The target is a type II toxin-antitoxin system RelE/ParE family toxin from an unclassified Brevundimonas.

Target sequence: MAKLRVSRAARADMRGLFRQSVEMFGLRQADAYVASLQDTLDLIATYPKSNRERDDTAPPVRVHPHRAHVIVYALNDQGVLVLRI

Starting minibinder: MTIEELKEIIKALMSSHDPEKAAALFFEFYREYRKNPEFEKLLGMSPDDVEDVELLAKASPNMSPEQVARNGKAALVAYVDEDEFELPVAGQ

Folding the sequences together gives this model.
Amino acid sequence: MAKLRVSRAARADMRGLFRQSVEMFGLRQADAYVASLQDTLDLIATYPKSNRERDDTAPPVRVHPHRAHVIVYALNDQGVLVLRI
Amino acid sequence: MTIEELKEIIKALMSSHDPEKAAALFFEFYREYRKNPEFEKLLGMSPDDVEDVELLAKASPNMSPEQVARNGKAALVAYVDEDEFELPVAGQ
């Protein structure tokens, strides 16, 4: 299982998605969204190579779907770095 | 408490695998955070994020430790003062 790190931009994205969920659906539904996101991050850390590298970026990134968004990450010798959500 | 110590509470919360410990860290954060109105400014919290922290603190007596931990982490994740930060994942 790979280590998983998050960039400042990805953390801001996570905060914004939480805020959006609270505003639209209230705290209970936002909790369910947070739990679902954690499950997806766990999956990425378990199978980090299952999403292929895109050849249209520099440096190359991988993408994994989550709900209506994608998780953009890089894989390097330090593990997974989540760049954006 | 200093801003540096408050930021360390946020990092400890984010790094915790144990829901009860994480919930306790959120309550410790909130207790200290509310003592000094400058902390909001020093952390750079948006008004919406201030409101979300207050909402969570108010709702927390009716939440499980797991719910407090998840929501507390989500509410504060942007305020970890590191360029890259390791999050706990299942199977650690």

All structures and outcomes here come from prediction rather than measurement, and real binding may differ.

## Trial 1: V80N

V80N altered a binder loop residue whose backbone hydrogen-bonded to the target's R11. Computed binding went down sharply. N80 kept that bond, and the binder even gained backbone bonds from D81 to the target's R8 and from D83 to R11, so the contacts did not explain the drop. The starting design remained the running best.

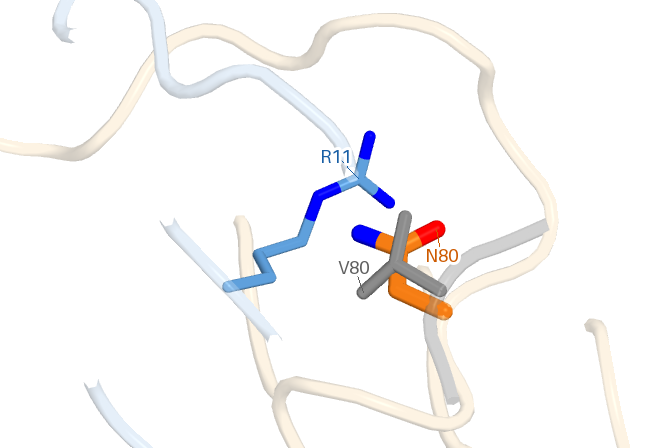
V80N beside the target's R11, with the old side chain in gray, the new one in orange and target residues in blue. The close-ups each come from a single predicted structure, whose polar contacts are dashed; a bond that most other predictions lack is treated as absent in the text.

## Trial 2: F85H, E86R, P88E

F85H and E86R changed the binder's strand, and P88E the loop after it. F85 had paired its backbone with the target's V6 and rested against R11, E86 had touched K3, and the backbone of P88 had bonded to Q38. The variant ranked far lower and could not be placed reliably on the target. An arginine beside the target's K3 may have been repelled, but no single change could be blamed.

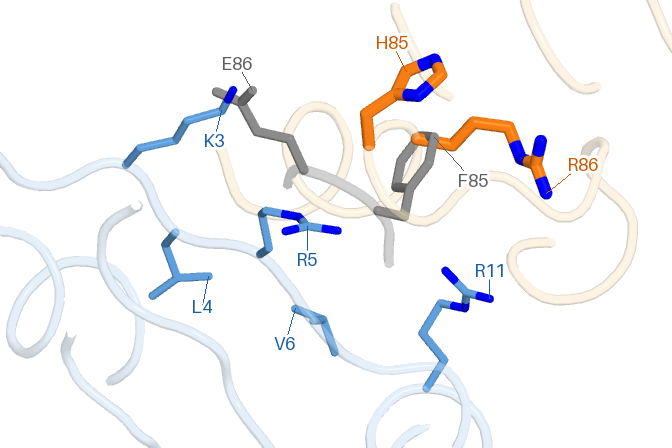
F85H and E86R with the target's K3, L4, R5, V6 and R11.

## Trial 3: D49Q, R70L, E86Q

D49Q, R70L and E86Q each neutralized a charge. The binder's D49 and R70, on neighboring helices, had formed salt bridges with the target's R15 and D31 respectively, while E86 lay against K3. Together the changes were expected to hurt badly, and the binding mode became uncertain. Giving up both bridges at once was a plausible cause.

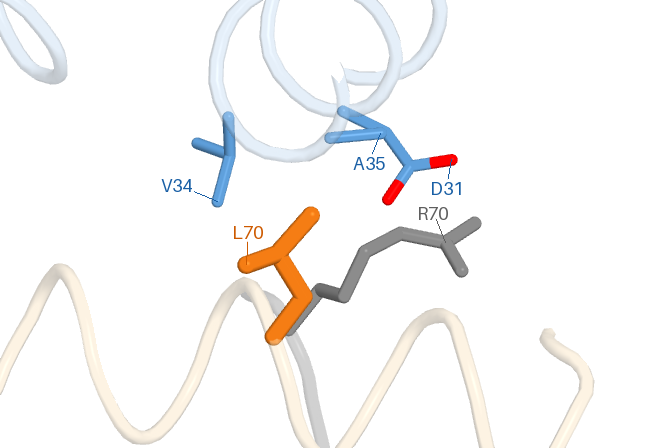
R70L, overlaid on the earlier pose, with the target's D31, V34 and A35.

## Trial 4: N71S

N71S shortened a side chain in the binder's fifth helix that had pressed against the target's F18 and D31. Computed binding went up. S71 still touched F18 but no longer packed against D31, which suggested that a smaller polar group fitted more easily between the two helices. This variant became the running best.

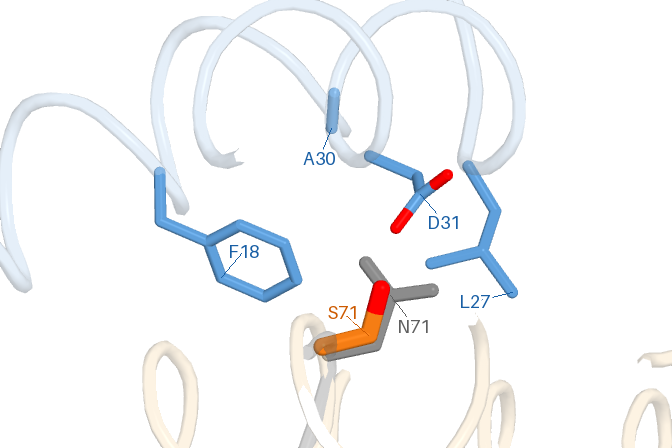
N71S among the target's F18, L27, A30 and D31.

## Trial 5: D49F, D52N, D83E

D49F, D52N and D83E replaced three aspartates that had formed salt bridges with target arginines: D49 with R15, D52 with R15 and R19, and D83 with R8, to which it also bonded backbone to backbone. The design ranked far below the running best, with no dependable pose. Removing two acids from the fourth helix may have left R15 poorly compensated, though the longer side chain at 83 could also have mattered.

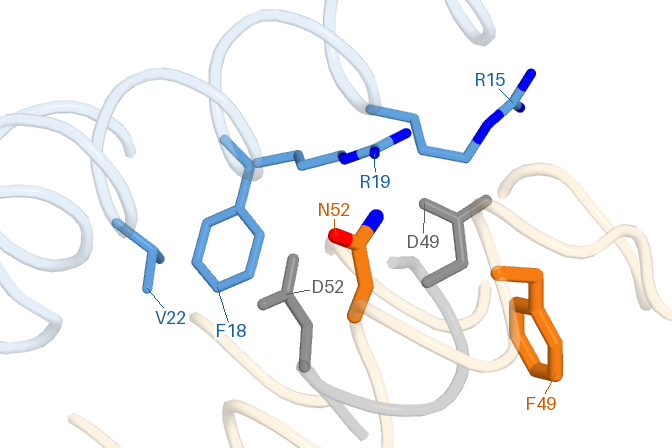
D52N and D49F facing the target's R15, F18, R19 and V22.

## Trial 6: A78V, D83N, F85Y

A78V enlarged a residue lying against the target's R15, D83N neutralized the partner of R8, and F85Y added a hydroxyl to the strand residue paired with V6. Computed binding went down steeply, and the arrangement of the complex was left in doubt. Crowding, the missing charge or a more polar ring could each have contributed.

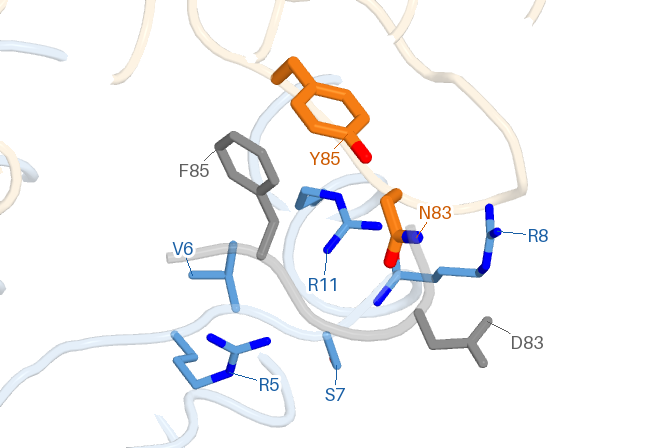
D83N and F85Y, overlaid on the earlier pose, with the target's R5, V6, S7, R8 and R11.

## Trial 7: D48N, E66Q, V77A

This trial combined D48N, E66Q and V77A. The binder's D48 had formed a salt bridge with the target's R19, E66 had made no lasting contact, and V77 had nestled among R11, M14 and R15. The variant ranked lower. N48 touched R19 without a salt bridge, Q66 stayed clear of the target, and A77 made only a backbone bond to R11. The lost charge pair and reduced packing were both possible causes, and none of the changes was kept.

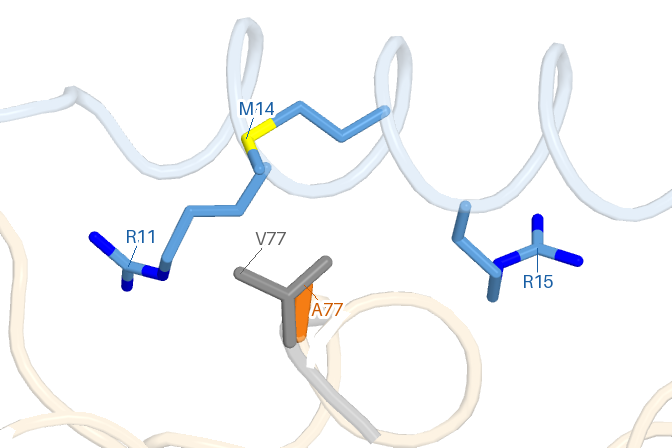
V77A with the target's R11, M14 and R15.

## Trial 8: F85E

F85E put an acid in the binder's strand, where the phenylalanine's backbone had paired with the target's V6. The change was expected to hurt severely, and no trustworthy pose emerged. Glutamate can make the same backbone bonds, so the ring itself probably mattered, perhaps by holding the strand in place.

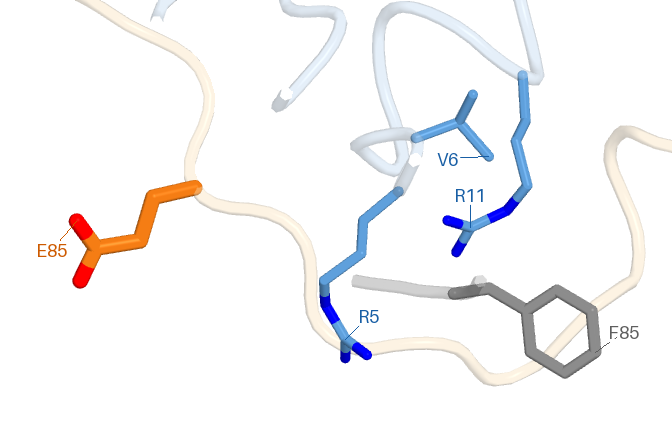
F85E, overlaid on the earlier pose, with the target's R5, V6 and R11.

## Trial 9: D49N, S71N, A75P

D49N neutralized the binder's partner for the target's R15, S71N restored the original residue beside F18, and A75P replaced a helix residue whose backbone had bonded to R15. The design ranked much lower, and its position on the target was unresolved. Since the starting design had docked with N71, the likelier culprits were the missing acid and the proline, which tends to break helices.

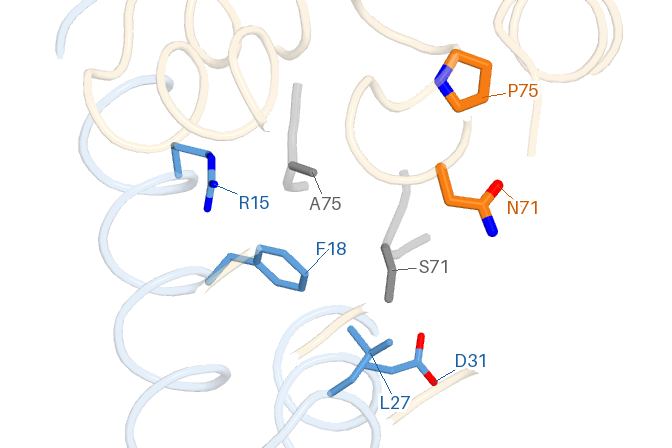
S71N and A75P, overlaid on the earlier pose, with the target's R15, F18, L27 and D31.

## Trial 10: A74E, V77R, E84D

A74E and V77R placed charges on the binder's fifth helix, where A74 had met the target's F18 and V34, and V77 had met R11, M14 and R15. E84D shortened the strand residue that bridged to R5. Computed binding went far down, leaving no credible pose. Long charged side chains probably suited this close-packed face poorly, although their effect could not be separated from that of E84D.

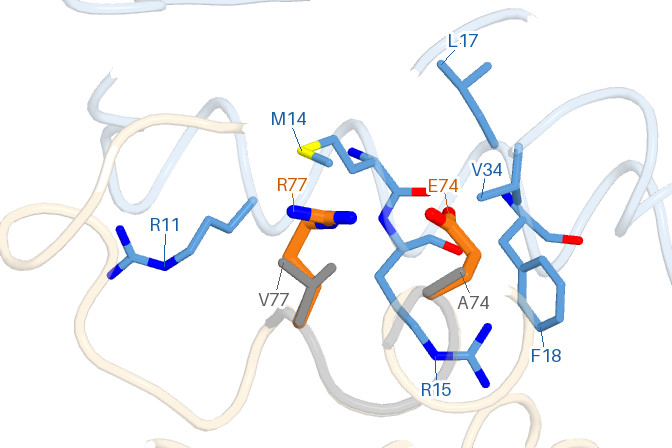
A74E and V77R, overlaid on the earlier pose, with the target's R11, M14, R15, L17, F18 and V34.

## Trial 11: D52V, K73M, V77A

D52V and K73M exchanged charges for hydrophobic side chains, and V77A trimmed the residue against the target's R11, M14 and R15. D52 had formed salt bridges with R15 and R19, whereas K73 had had no consistent partner. The variant ranked higher and became the running best, carrying all three changes forward with N71S.

V52 packed against the target's F18 and R19, M73 reached M14 and Q38, and A77 touched R11. The binder's D49 took over the bridge to R19 from D48, which now sat near the like-charged E23 of the target. Better coverage of nonpolar surface probably offset the lost bridges, but no change could be credited alone. V77A had now appeared in both a lower-ranked and a higher-ranked combination.

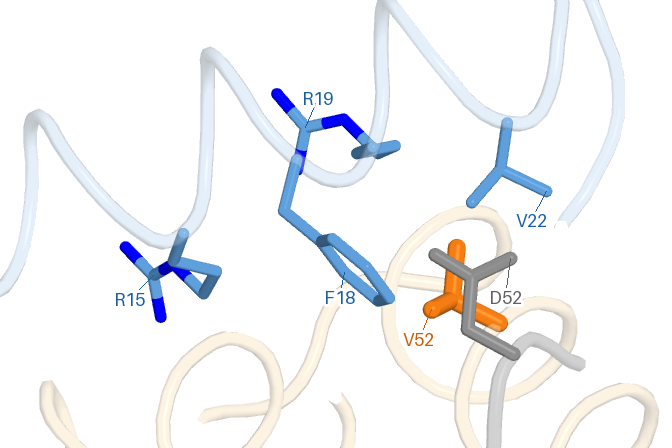
D52V with the target's R15, F18, R19 and V22.

## Trial 12: A90E

A90E added an acid near the binder's C-terminus, where alanine had rested on the target's D42 and bonded to it through the backbone. This was expected to hurt greatly. E90 kept the bond but lost the packing, and the binder's D49 lost its bridge to R19. Repulsion between E90 and D42 was a likely reason.

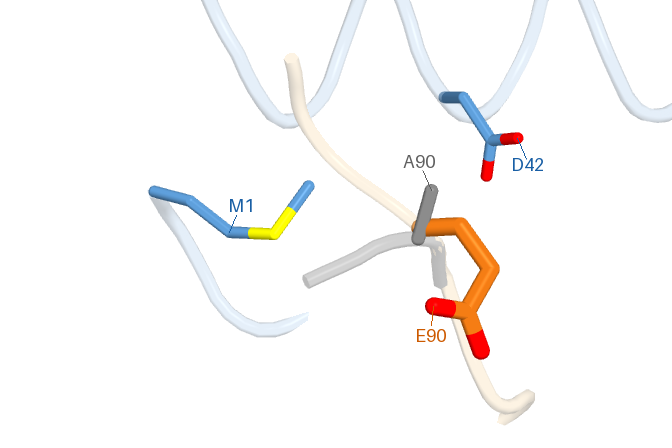
A90E near the target's M1 and D42.

## Trial 13: F85G

F85G removed the side chain of the strand residue that paired with the target's V6 and leaned on R11. Computed binding went down by a wide margin. G85 only grazed R5, the pairing with V6 disappeared, and the binder's D83 and M73 also lost contacts. Like F85E, this suggested that the ring helped seat the strand, with glycine's flexibility perhaps adding to the damage.

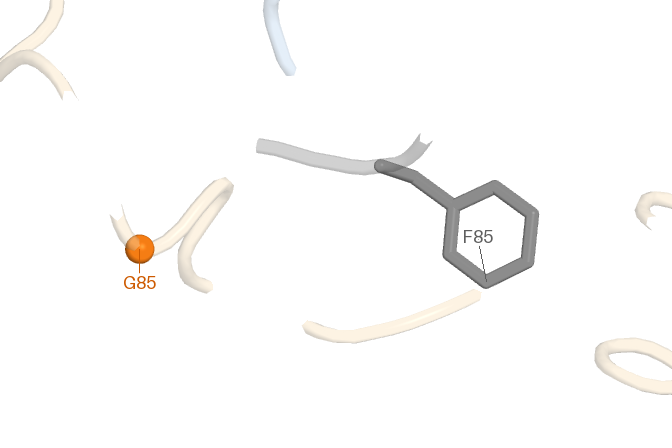
F85G, with the earlier binder overlaid on the variant's pose.

## Trial 14: A77D

A77D introduced an acid where the binder's alanine had touched the target's R11. The variant ranked far lower and had no well-defined pose. Despite the nearby arginine, this site apparently preferred nonpolar side chains, perhaps because a charge there would be partly buried beside the target's M14.

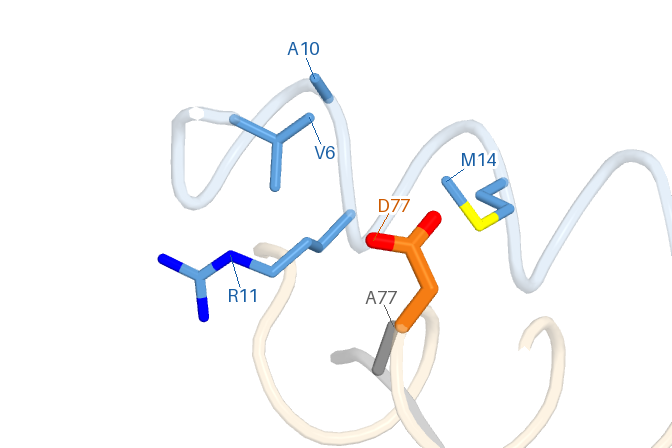
A77D, overlaid on the earlier pose, with the target's V6, A10, R11 and M14.

## Trial 15: E84N

E84N shortened and neutralized a strand residue that had bridged to the target's R5 and packed against L81. Computed binding went down heavily. N84 kept the L81 contact but lost the bridge, and the binder's M73 and A74 came away from the target's M14. The charge pair with R5 probably helped anchor the strand.

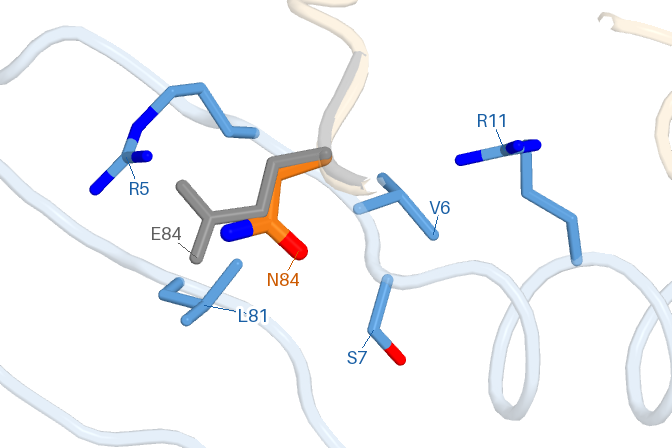
E84N with the target's R5, V6, S7, R11 and L81.

## Trial 16: M14R, A59I, A78G

M14R and A59I changed binder residues that had only brushed the target's R11 and L27 respectively, while A78G removed a methyl group lying on R15. The set was expected to hurt substantially. I59 did pack against L27, but the binder's R14 brought a positive charge close to R11, and G78 made only glancing contacts. Repulsion and a loosened helix end may have outweighed the new packing.

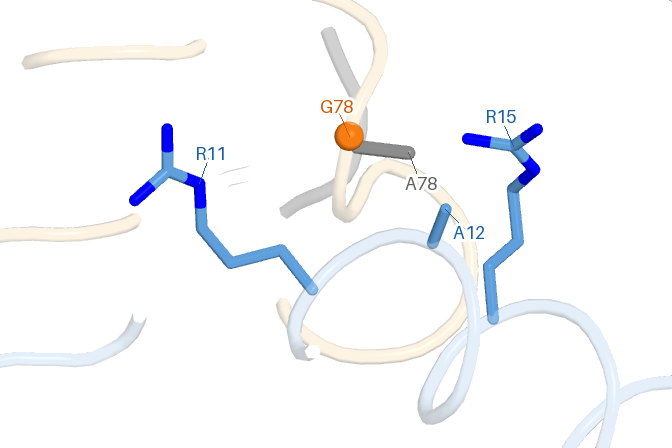
A78G with the target's R11, A12 and R15.

## Trial 17: E82I

E82I made a binder loop residue hydrophobic at a position whose backbone bonded to the target's R11. Computed binding stayed about level. I82 preserved the bond, suggesting that the backbone mattered more here than the side chain. The change was not carried forward.

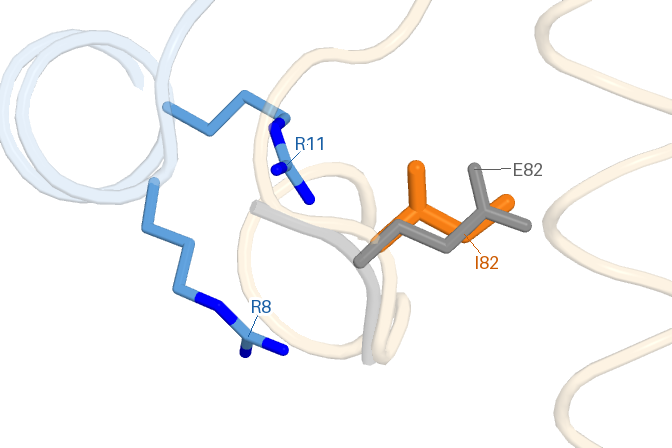
E82I with the target's R8 and R11.

## What the predictions favor

The best design came from trial 11. It carried D52V, N71S, K73M and V77A, ranked far higher than the starting design and had a confidently predicted interface.

Final sequence: MTIEELKEIIKALMSSHDPEKAAALFFEFYREYRKNPEFEKLLGMSPDDVEVVELLAKASPNMSPEQVARSGMAALAAYVDEDEFELPVAGQ

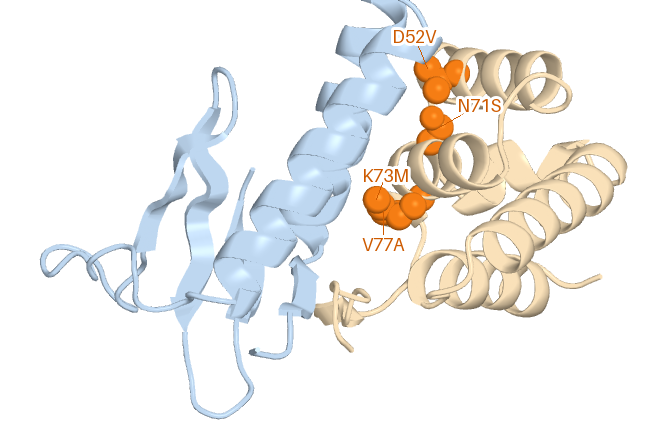
The final complex, with the target in pale blue, the binder in pale orange and the side chains changed from the start as orange spheres.

The predictions favored a binder that joined close helix packing to a strand running along the target's N-terminus. On the helices, that meant hydrophobic V52 and M73 against the target's F18 and M14, and small side chains at 71, 74, 75, 77 and 78. Salt bridges flanked this patch, from the binder's D49 to R15 and R19 and from its R70 to D31, though those two residues were changed only in combinations.

Along the extended segment, the binder's D83, F85 and L87 paired their backbones with the target's R8, V6 and L4, while acids at 81, 83, 84 and 86 met R8, R5 and K3. Single changes supported keeping valine at 80, glutamate at 84 and phenylalanine at 85, whereas position 82 tolerated isoleucine. The predictions argued against an acid at 77 or at 90, and less directly against proline in the fifth helix or positive charges near the target's basic residues. Even on this arginine-rich surface, acids were favored only at particular sites.